Designing an antibody against a halobacterial output domain

The target is a halobacterial output domain-containing protein from Halogeometricum, possibly just one domain of it. The site spans helix, strand and loop, mixing acidic glutamates with prolines and other nonpolar residues.

Target sequence: MLPASIVSLVAELENVGVTEIPPLASAIDPDALVTLFDKPNASPSVLEFDYAGYRIVIKGDGNVHALEASPVELCNAD

Starting antibody Fv: VH: EVQLLESGGGLVQPGGSLRLSCAASGFDIIWRSVNWVRQAPGKGLEWVSSIAPYKGSTYYADSLKGRFTISRDNSKNTLYLQMNSLRAEDTAVYYCARKFMGTLGIWGQGTLVTVSS VL: QSVLTQPPSASGTPGQRVTISCTGTSSNIGGGKPVSWYQQLPGTAPKLLIYGNSLRLSGVPNRFSGSKSGTSASLAISGLRSEDFADYYCGTWDKTLGHTVFGGGTRLEIK

The two are predicted to dock like this:
């Protein structure tokens, strides 16, 4: 289930239980999210939103990624 | 840019207390697991303590025997380590380190704690 | 005793390739927990090189590479340079201990 996958990904990245991170509903309506990706032909090519300090990216195939800026981005300019 | 800066280290006598600070910038400390890791002179890295994101559950190495307390002040974006009943074996450089993509990826430069008579 | 086992030292000459091993258990590396690698230059803080077993942090040269198999992980450094003289640590999550664990470190000598 897509909402549970998002919550589990963030919990795994922080190595904590799912009850120790904010509920997904605080960032996006989980029911709306399920409806949006329910039909492959009608799914967006990408959806992005912020959750628990991560940028969540969901591809049209339902694959979920969590992103944040690299810690050395300013050092790369040198 | 994401940075961590430790402070509060120094020379302290055995049995004494010291409070370390770790000032975070470039992110809100409430959203990430932040950890203390120490390194005794000439030795390896040893995990000390962590505080979970959001609700802030705290965890400690068994070797500390309840002598240390990790905390954070979200309004100051700062992590703390209160160290009590200090012993010579607590002499180390203390680093704060933050989770980055599942690992402790962002480190401060460390603060030295010396426990000696 | 470190939870993850690394050789205490490694050496090579400029231009050579060296590998540094990191051996864990079923509660960490063998349990599917991703491995990170850190470089610690003399007198400095540890710096993340590799996360997620094999992903290089932005700015890390591609001559550094990581891999994982079974309960072990490896950091390979090709084209050795004098500035690669450092201590190298592996790290990962341990499910049983409930926290991050590290290897004992490997001192890499050039020459």
């Amino acid at each position: 289930m897509l909402p549970a996958s998002i919550v589990s990904l963030v919990a795994e990245l922080e190595n904590v239980g799912v009850t120790e991170i904010p509920p997904l509903a605080s960032a996006i309506d989980p029911d709306a999210l399920v409806t949006l990706f329910d039909k492959p032909n009608a799914s967006p090519s990408v959806l992005e939103f912020d959750y628990a300090g991560y940028r969540i990216v969901i591809k049209g195939d339902g694959n979920v990624h969590a992103l944040e800026a690299s810690p050395v981005e300013l050092c790369n300019a040198d | 840019e994401v940075q961590l800066l430790e402070s509060g280290g120094g020379l302290v006598q055995p049995g004494g207390s010291l409070r370390l600070s770790c000032a975070a910038s470039g992110f809100d400390i409430i959203w990430r697991s932040v950890n203390w890791v120490r390194q005794a002179p000439g030795k390896g890295l040893e995990w000390v303590s962590s505080i979970a994101p959001y609700k802030g559950s705290t965890y400690y190495a068994d070797s500390l025997k309840g002598r240390f307390t990790i905390s954070r002040d979200n309004s100051k974006n700062t992590l703390y380590l209160q160290m009590n009943s200090l012993r010579a074996e607590d002499t180390a450089v203390y680093y704060c380190a933050r989770k980055f993509m599942g690992t402790l990826g962002i480190w401060g430069q460390g603060t030295l704690v010396t426990v000696s008579s | 005793q470190s939870v993850l086992t690394q050789p205490p030292s490694a050496s090579g000459t400029p231009g050579q390739r060296v590998t540094i091993s990191c051996t864990g258990t079923s509660s960490n590396i063998g349990g599917g927990k991703p491995v990170s690698w850190y470089q610690q230059l003399p007198g400095t803080a540890p710096k993340l090189l590799i996360y997620g077993n094999s992903l290089r942090l932005s700015g890390v040269p591609n001559r550094f590479s990581g891999s994982k198999s079974g309960t072990s992980a490896s950091l390979a450094i090709s084209g050795l340079r004098s500035e690669d003289f450092a201590d190298y640590y592996c790290g990962t999550w341990d499910k049983t201990l409930g926290h991050t664990v590290f290897g004992g470190g490997t001192r890499l000598e050039i020459k």

Residues are numbered sequentially along each chain. Every structure and outcome here is a model's prediction, with nothing measured in a lab. Each round tests substitutions on the baseline, the best design so far.

Round 1. Heavy-chain Y54→K + G105→R scores far below the starting design. In the baseline, Y54 in CDR-H2 lies against target E20, I21 and P22, while G105 in CDR-H3 grazes target P71. The variant has no reliable pose, so adding positive charge is not enough, even on this acidic surface.

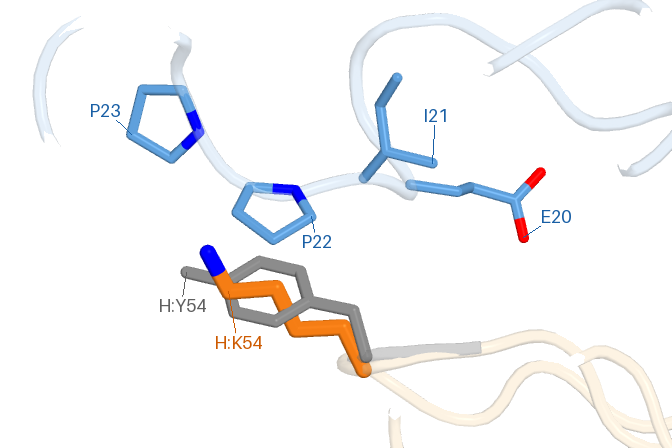
Heavy-chain Y54→K overlaid on the earlier pose by target E20 to P23, with the old side chain gray, the new orange and the target blue. The close-ups each come from a single predicted structure, whose polar contacts are dashed; the text counts only contacts that most of the models share.

Round 2. Heavy-chain Y54→L + S57→T, both in CDR-H2, is predicted to bind much worse. The model cannot place it confidently. Leucine lacks tyrosine's flat ring, a natural partner for proline, though threonine could also disturb the hydrogen bond from S57 to target E20.

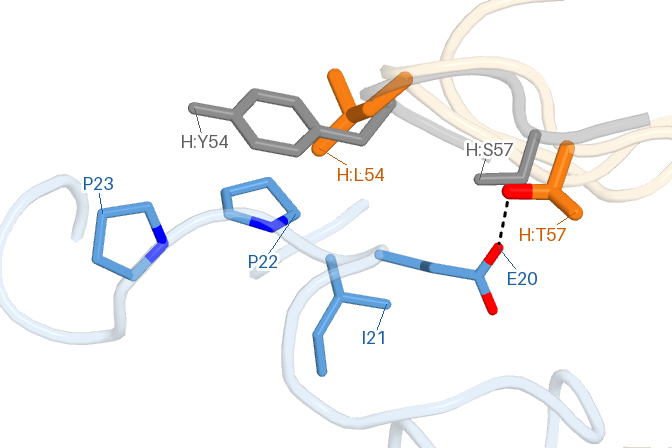
Heavy-chain Y54→L + S57→T beside target E20 to P23.

Round 3. Heavy-chain S33→K + light-chain L55→K scores above the baseline and replaces it. In CDR-H1, K33 keeps serine's backbone hydrogen bond to target E14, adds bonds to the backbone of E14 and N15, and rests against V16. Light-chain position 55, in CDR-L2, makes no lasting contact either way. The heavy-chain lysine's reach is the likelier explanation, though neither substitution is tested alone.

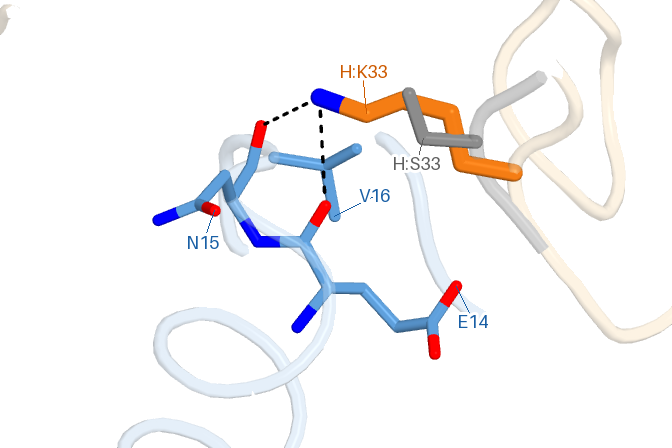
Heavy-chain S33→K with target E14, N15 and V16.

Round 4. Light-chain L57→P is predicted to bind worse. This CDR-L2 leucine leans on target L74 in the current baseline, and proline loses that contact. Giving up the nonpolar packing, or constraining the loop, may account for the drop.

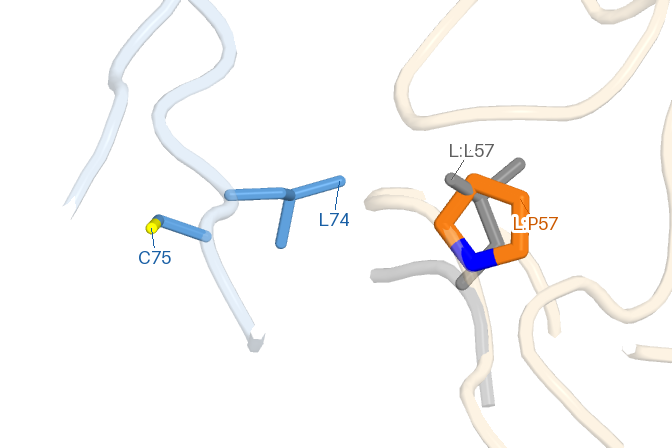
Light-chain L57→P near target L74 and C75.

Round 5. Heavy-chain Y54→N + Y59→N scores below the baseline. Y54 covers target E20 through P23, whereas asparagine reaches only I21 and P22. Further along CDR-H2, N59 loses tyrosine's hydrogen bond to target E20. Both replacements look too short for the job.

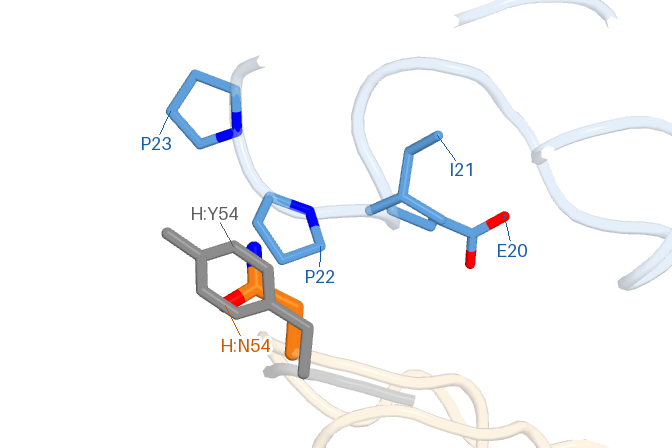
Heavy-chain Y54→N against target E20 to P23.

Round 6. With heavy-chain G102→N + light-chain W93→S, the design scores far lower. In the baseline, G102 in CDR-H3 brushes target L13 and N15, and W93 in CDR-L3 presses against N15. No dependable pose emerges. Asparagine may crowd the spot, or serine may leave a gap where the ring was.

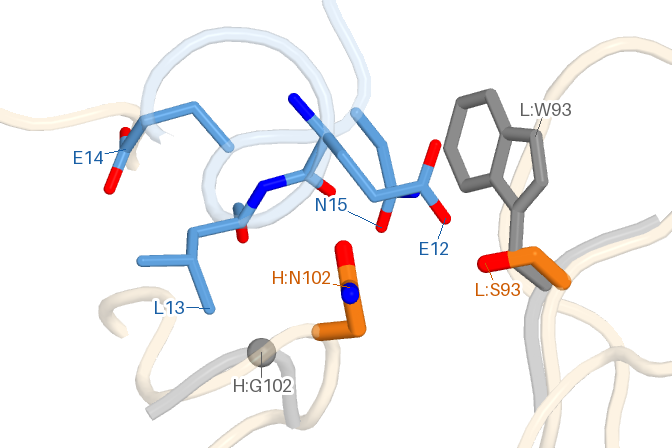
Heavy-chain G102→N + light-chain W93→S overlaid on the earlier pose by target E12 to N15.

Round 7. Heavy-chain S57→H scores about level with the baseline and is not kept. Serine now only skims target E20, while histidine hydrogen-bonds to it and lies against it. The contacts do not explain why this brings no gain.

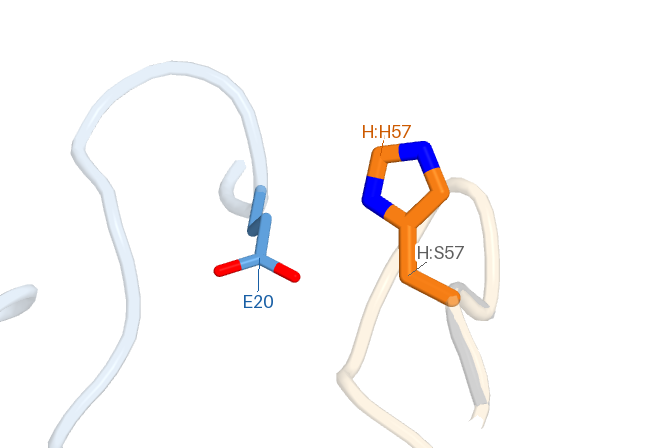
Heavy-chain S57→H next to target E20.

Round 8. Heavy-chain K33→L + Y54→V is predicted to bind worse. L33 loses lysine's hydrogen bonds to target E14 and N15 and hardly reaches V16. V54 holds target E20 and I21 but lets go of both prolines. The pose shifts too, taking heavy-chain W31 off target A52 and G53. Either substitution could be responsible.

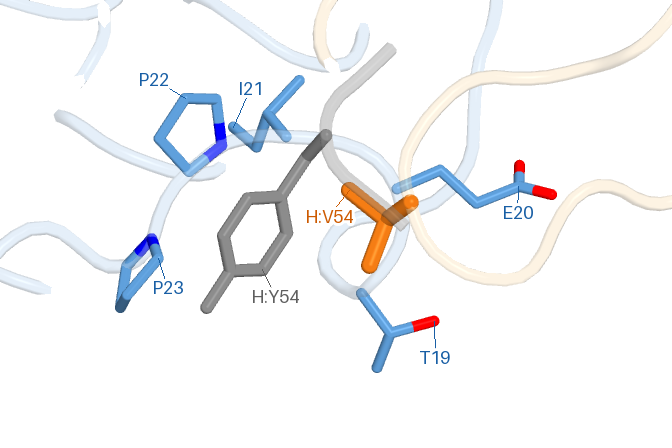
Heavy-chain Y54→V beside target T19 to P23.

Round 9. Heavy-chain A52→T + light-chain W93→S scores well below the baseline, with no trustworthy pose. The CDR-H2 alanine sits against target E20, where branched threonine may not fit. Light-chain W93→S also appeared in round 6, which casts suspicion on removing the ring from target N15 without proving it the cause.

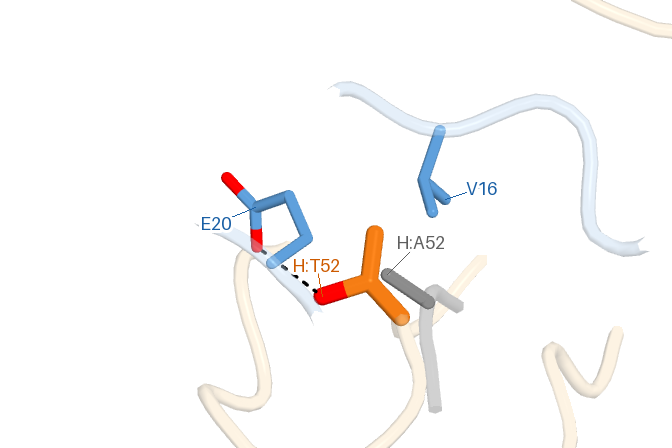
Heavy-chain A52→T near target V16 and E20.

Round 10. Heavy-chain K99→D is predicted to bind worse. The CDR-H3 lysine hydrogen-bonds to target N15 and packs against it, while aspartate only grazes E14, and the pose moves. Repulsion between the new acid and that glutamate is a plausible cause.

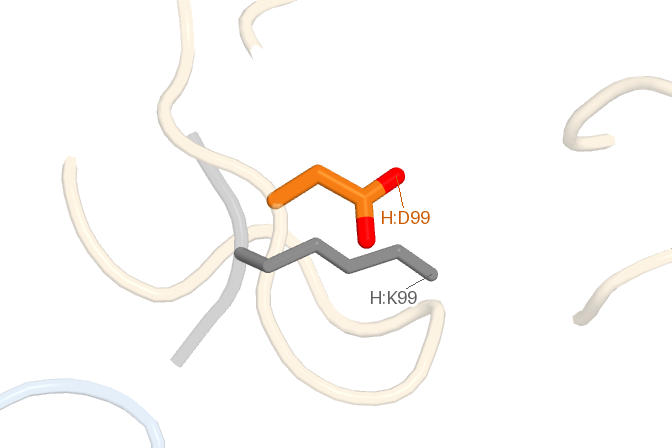
Heavy-chain K99→D with the old binder overlaid on the new pose and no target residue close enough to draw.

Round 11. Heavy-chain W31→Y + light-chain L57→F scores roughly the same, so the baseline stays. In CDR-H1, tryptophan's packing on target P22, A52 and G53 gives way to glancing contacts with E14, A52 and G53. Light-chain F57 settles on target V72 instead of L74. Both changes may be tolerated, or their effects may cancel.

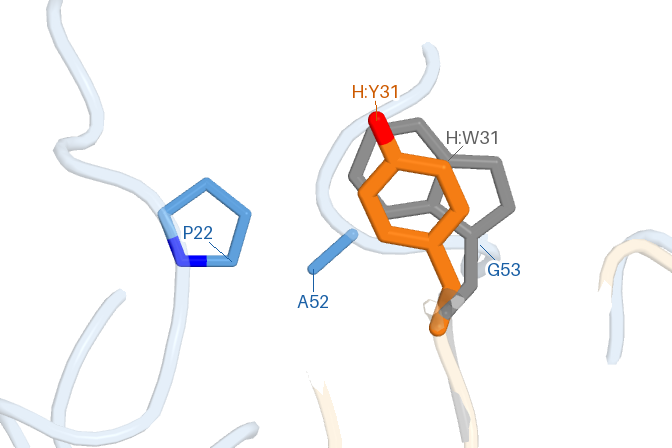
Heavy-chain W31→Y by target P22, A52 and G53.

Round 12. Heavy-chain Y54→L + S57→P scores far below the baseline, and its placement is uncertain. As in round 2, the ring over target E20 to P23 is gone. S57 has little contact to lose, but proline could distort CDR-H2.

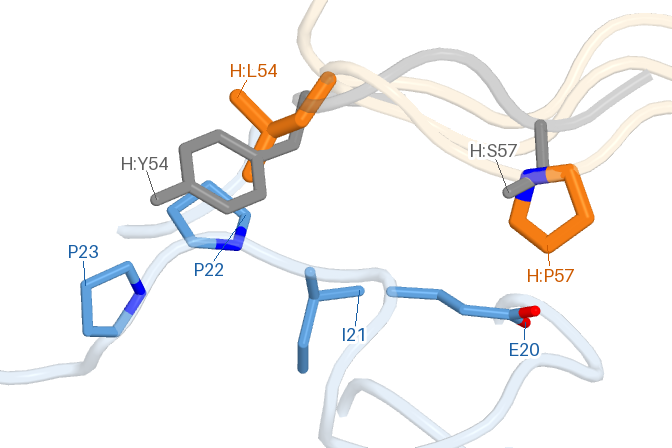
Heavy-chain Y54→L + S57→P alongside target E20 to P23.

Round 13. Heavy-chain K99→I + G102→A is predicted to bind better and becomes the baseline. I99 trades lysine's contacts with target N15 for packing on E14. Where glycine barely made contact, A102 nestles against target L13, forms a backbone-to-backbone hydrogen bond with it, and bonds to N15 through its own backbone. Heavy-chain M101 also gains contact with target L13. The pair seems to seat CDR-H3 more snugly, and shows that position 99 need not be positive.

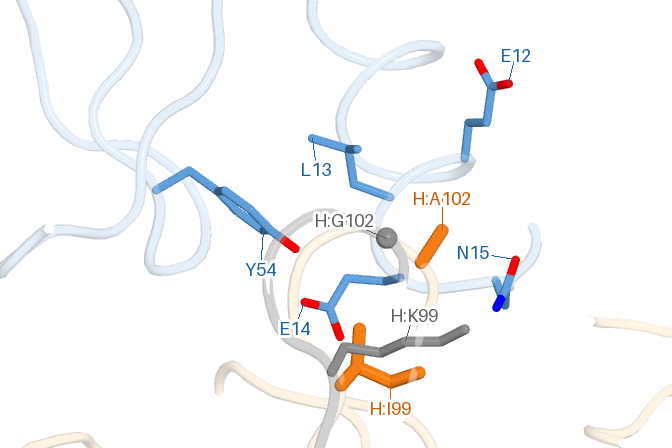
Heavy-chain K99→I + G102→A with target E12 to N15 and Y54.

Round 14. Heavy-chain R98→Y scores far lower and yields no convincing pose. This CDR-H3 arginine forms a salt bridge with target E68, which neutral tyrosine cannot reproduce. As the only substitution, it points to the arginine as an anchor, though it may also support the loop's shape.

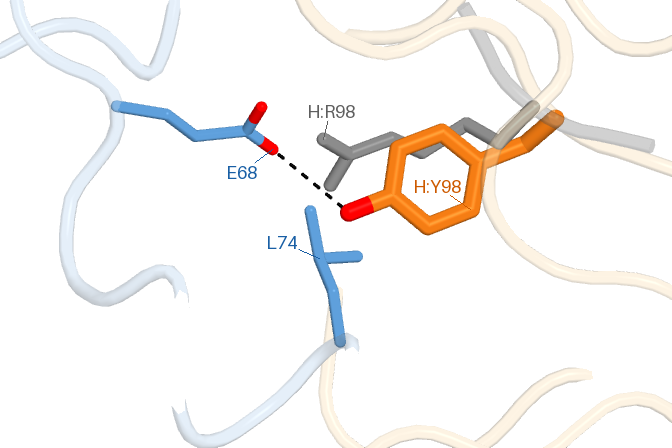
Heavy-chain R98→Y near target E68 and L74.

Round 15. Light-chain W93→Y scores above the baseline and is carried forward. Tyrosine packs against target N15 just as tryptophan did, and heavy-chain M101 gains packing on target E68. The smaller ring may let the neighbouring loops settle, but the contacts explain little.

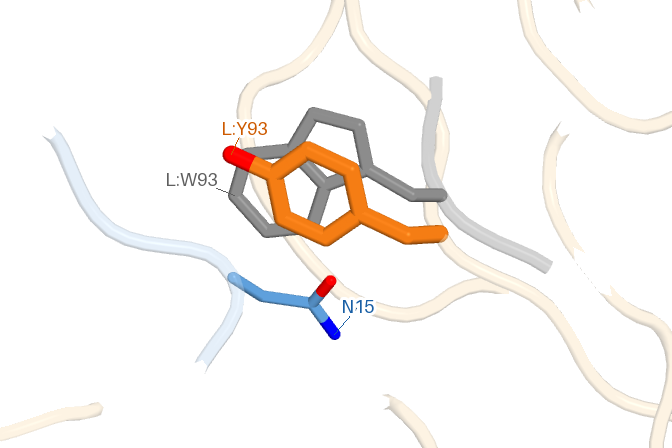
Light-chain W93→Y against target N15.

Round 16. Heavy-chain P53→Y + light-chain L57→T is predicted to bind much worse. In the baseline, P53 in CDR-H2 touches target E14, and light-chain L57 now rests on target P71. The variant finds no credible pose. A bulky tyrosine may crowd the interface, or threonine may weaken a nonpolar contact.

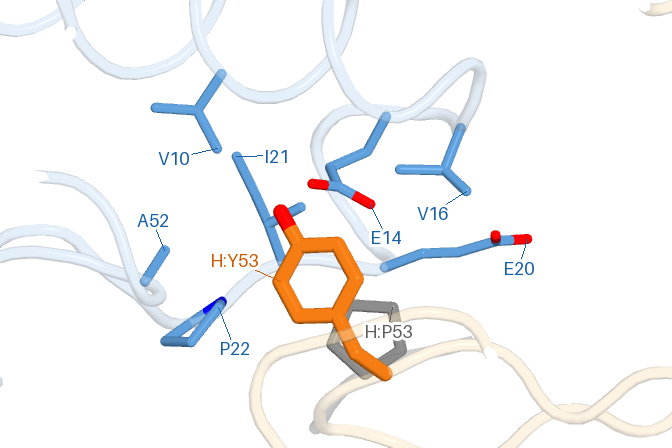
Heavy-chain P53→Y among target V10, E14, V16, E20 to P22 and A52.

The best design comes from round 15 and carries heavy-chain S33→K + K99→I + G102→A with light-chain L55→K + W93→Y. It scores far above the start, though the model is only moderately confident in its interface.

Final design: VH: EVQLLESGGGLVQPGGSLRLSCAASGFDIIWRKVNWVRQAPGKGLEWVSSIAPYKGSTYYADSLKGRFTISRDNSKNTLYLQMNSLRAEDTAVYYCARIFMATLGIWGQGTLVTVSS VL: QSVLTQPPSASGTPGQRVTISCTGTSSNIGGGKPVSWYQQLPGTAPKLLIYGNSKRLSGVPNRFSGSKSGTSASLAISGLRSEDFADYYCGTYDKTLGHTVFGGGTRLEIK

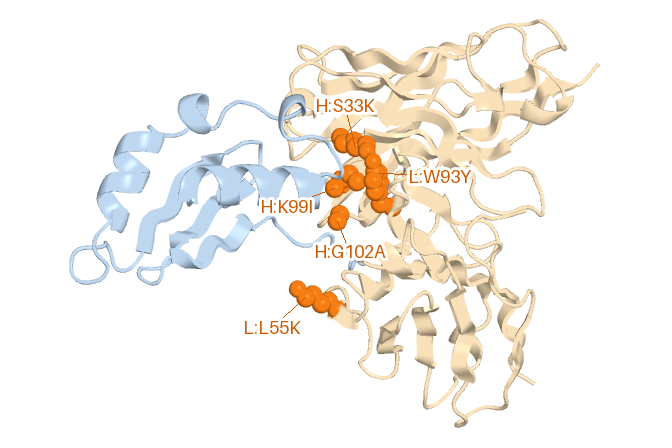
The final complex, with the target pale blue, the binder pale orange and side chains changed from the start as orange spheres.

The predictions favor positive charge in specific places: heavy-chain R98 paired with target E68, R32 bridging target E14 and E68, and K33 reaching the backbone of target N15. Along target L13 to N15, they prefer a nonpolar heavy-chain I99, a small A102 and an aromatic light-chain residue at 93, with tyrosine ahead of tryptophan.

The target's prolines appear to suit rings: heavy-chain Y54 over target E20 to P23, W31 on target P22 and F100 on target P71. Every variant replacing heavy-chain Y54 scores lower, though each carries another substitution.

The predictions argue most directly against losing heavy-chain R98, putting aspartate at heavy-chain 99 or placing proline at light-chain 57. On evidence from paired substitutions only, they also discourage serine at light-chain 93 and extra bulk at heavy-chain 52 and 53.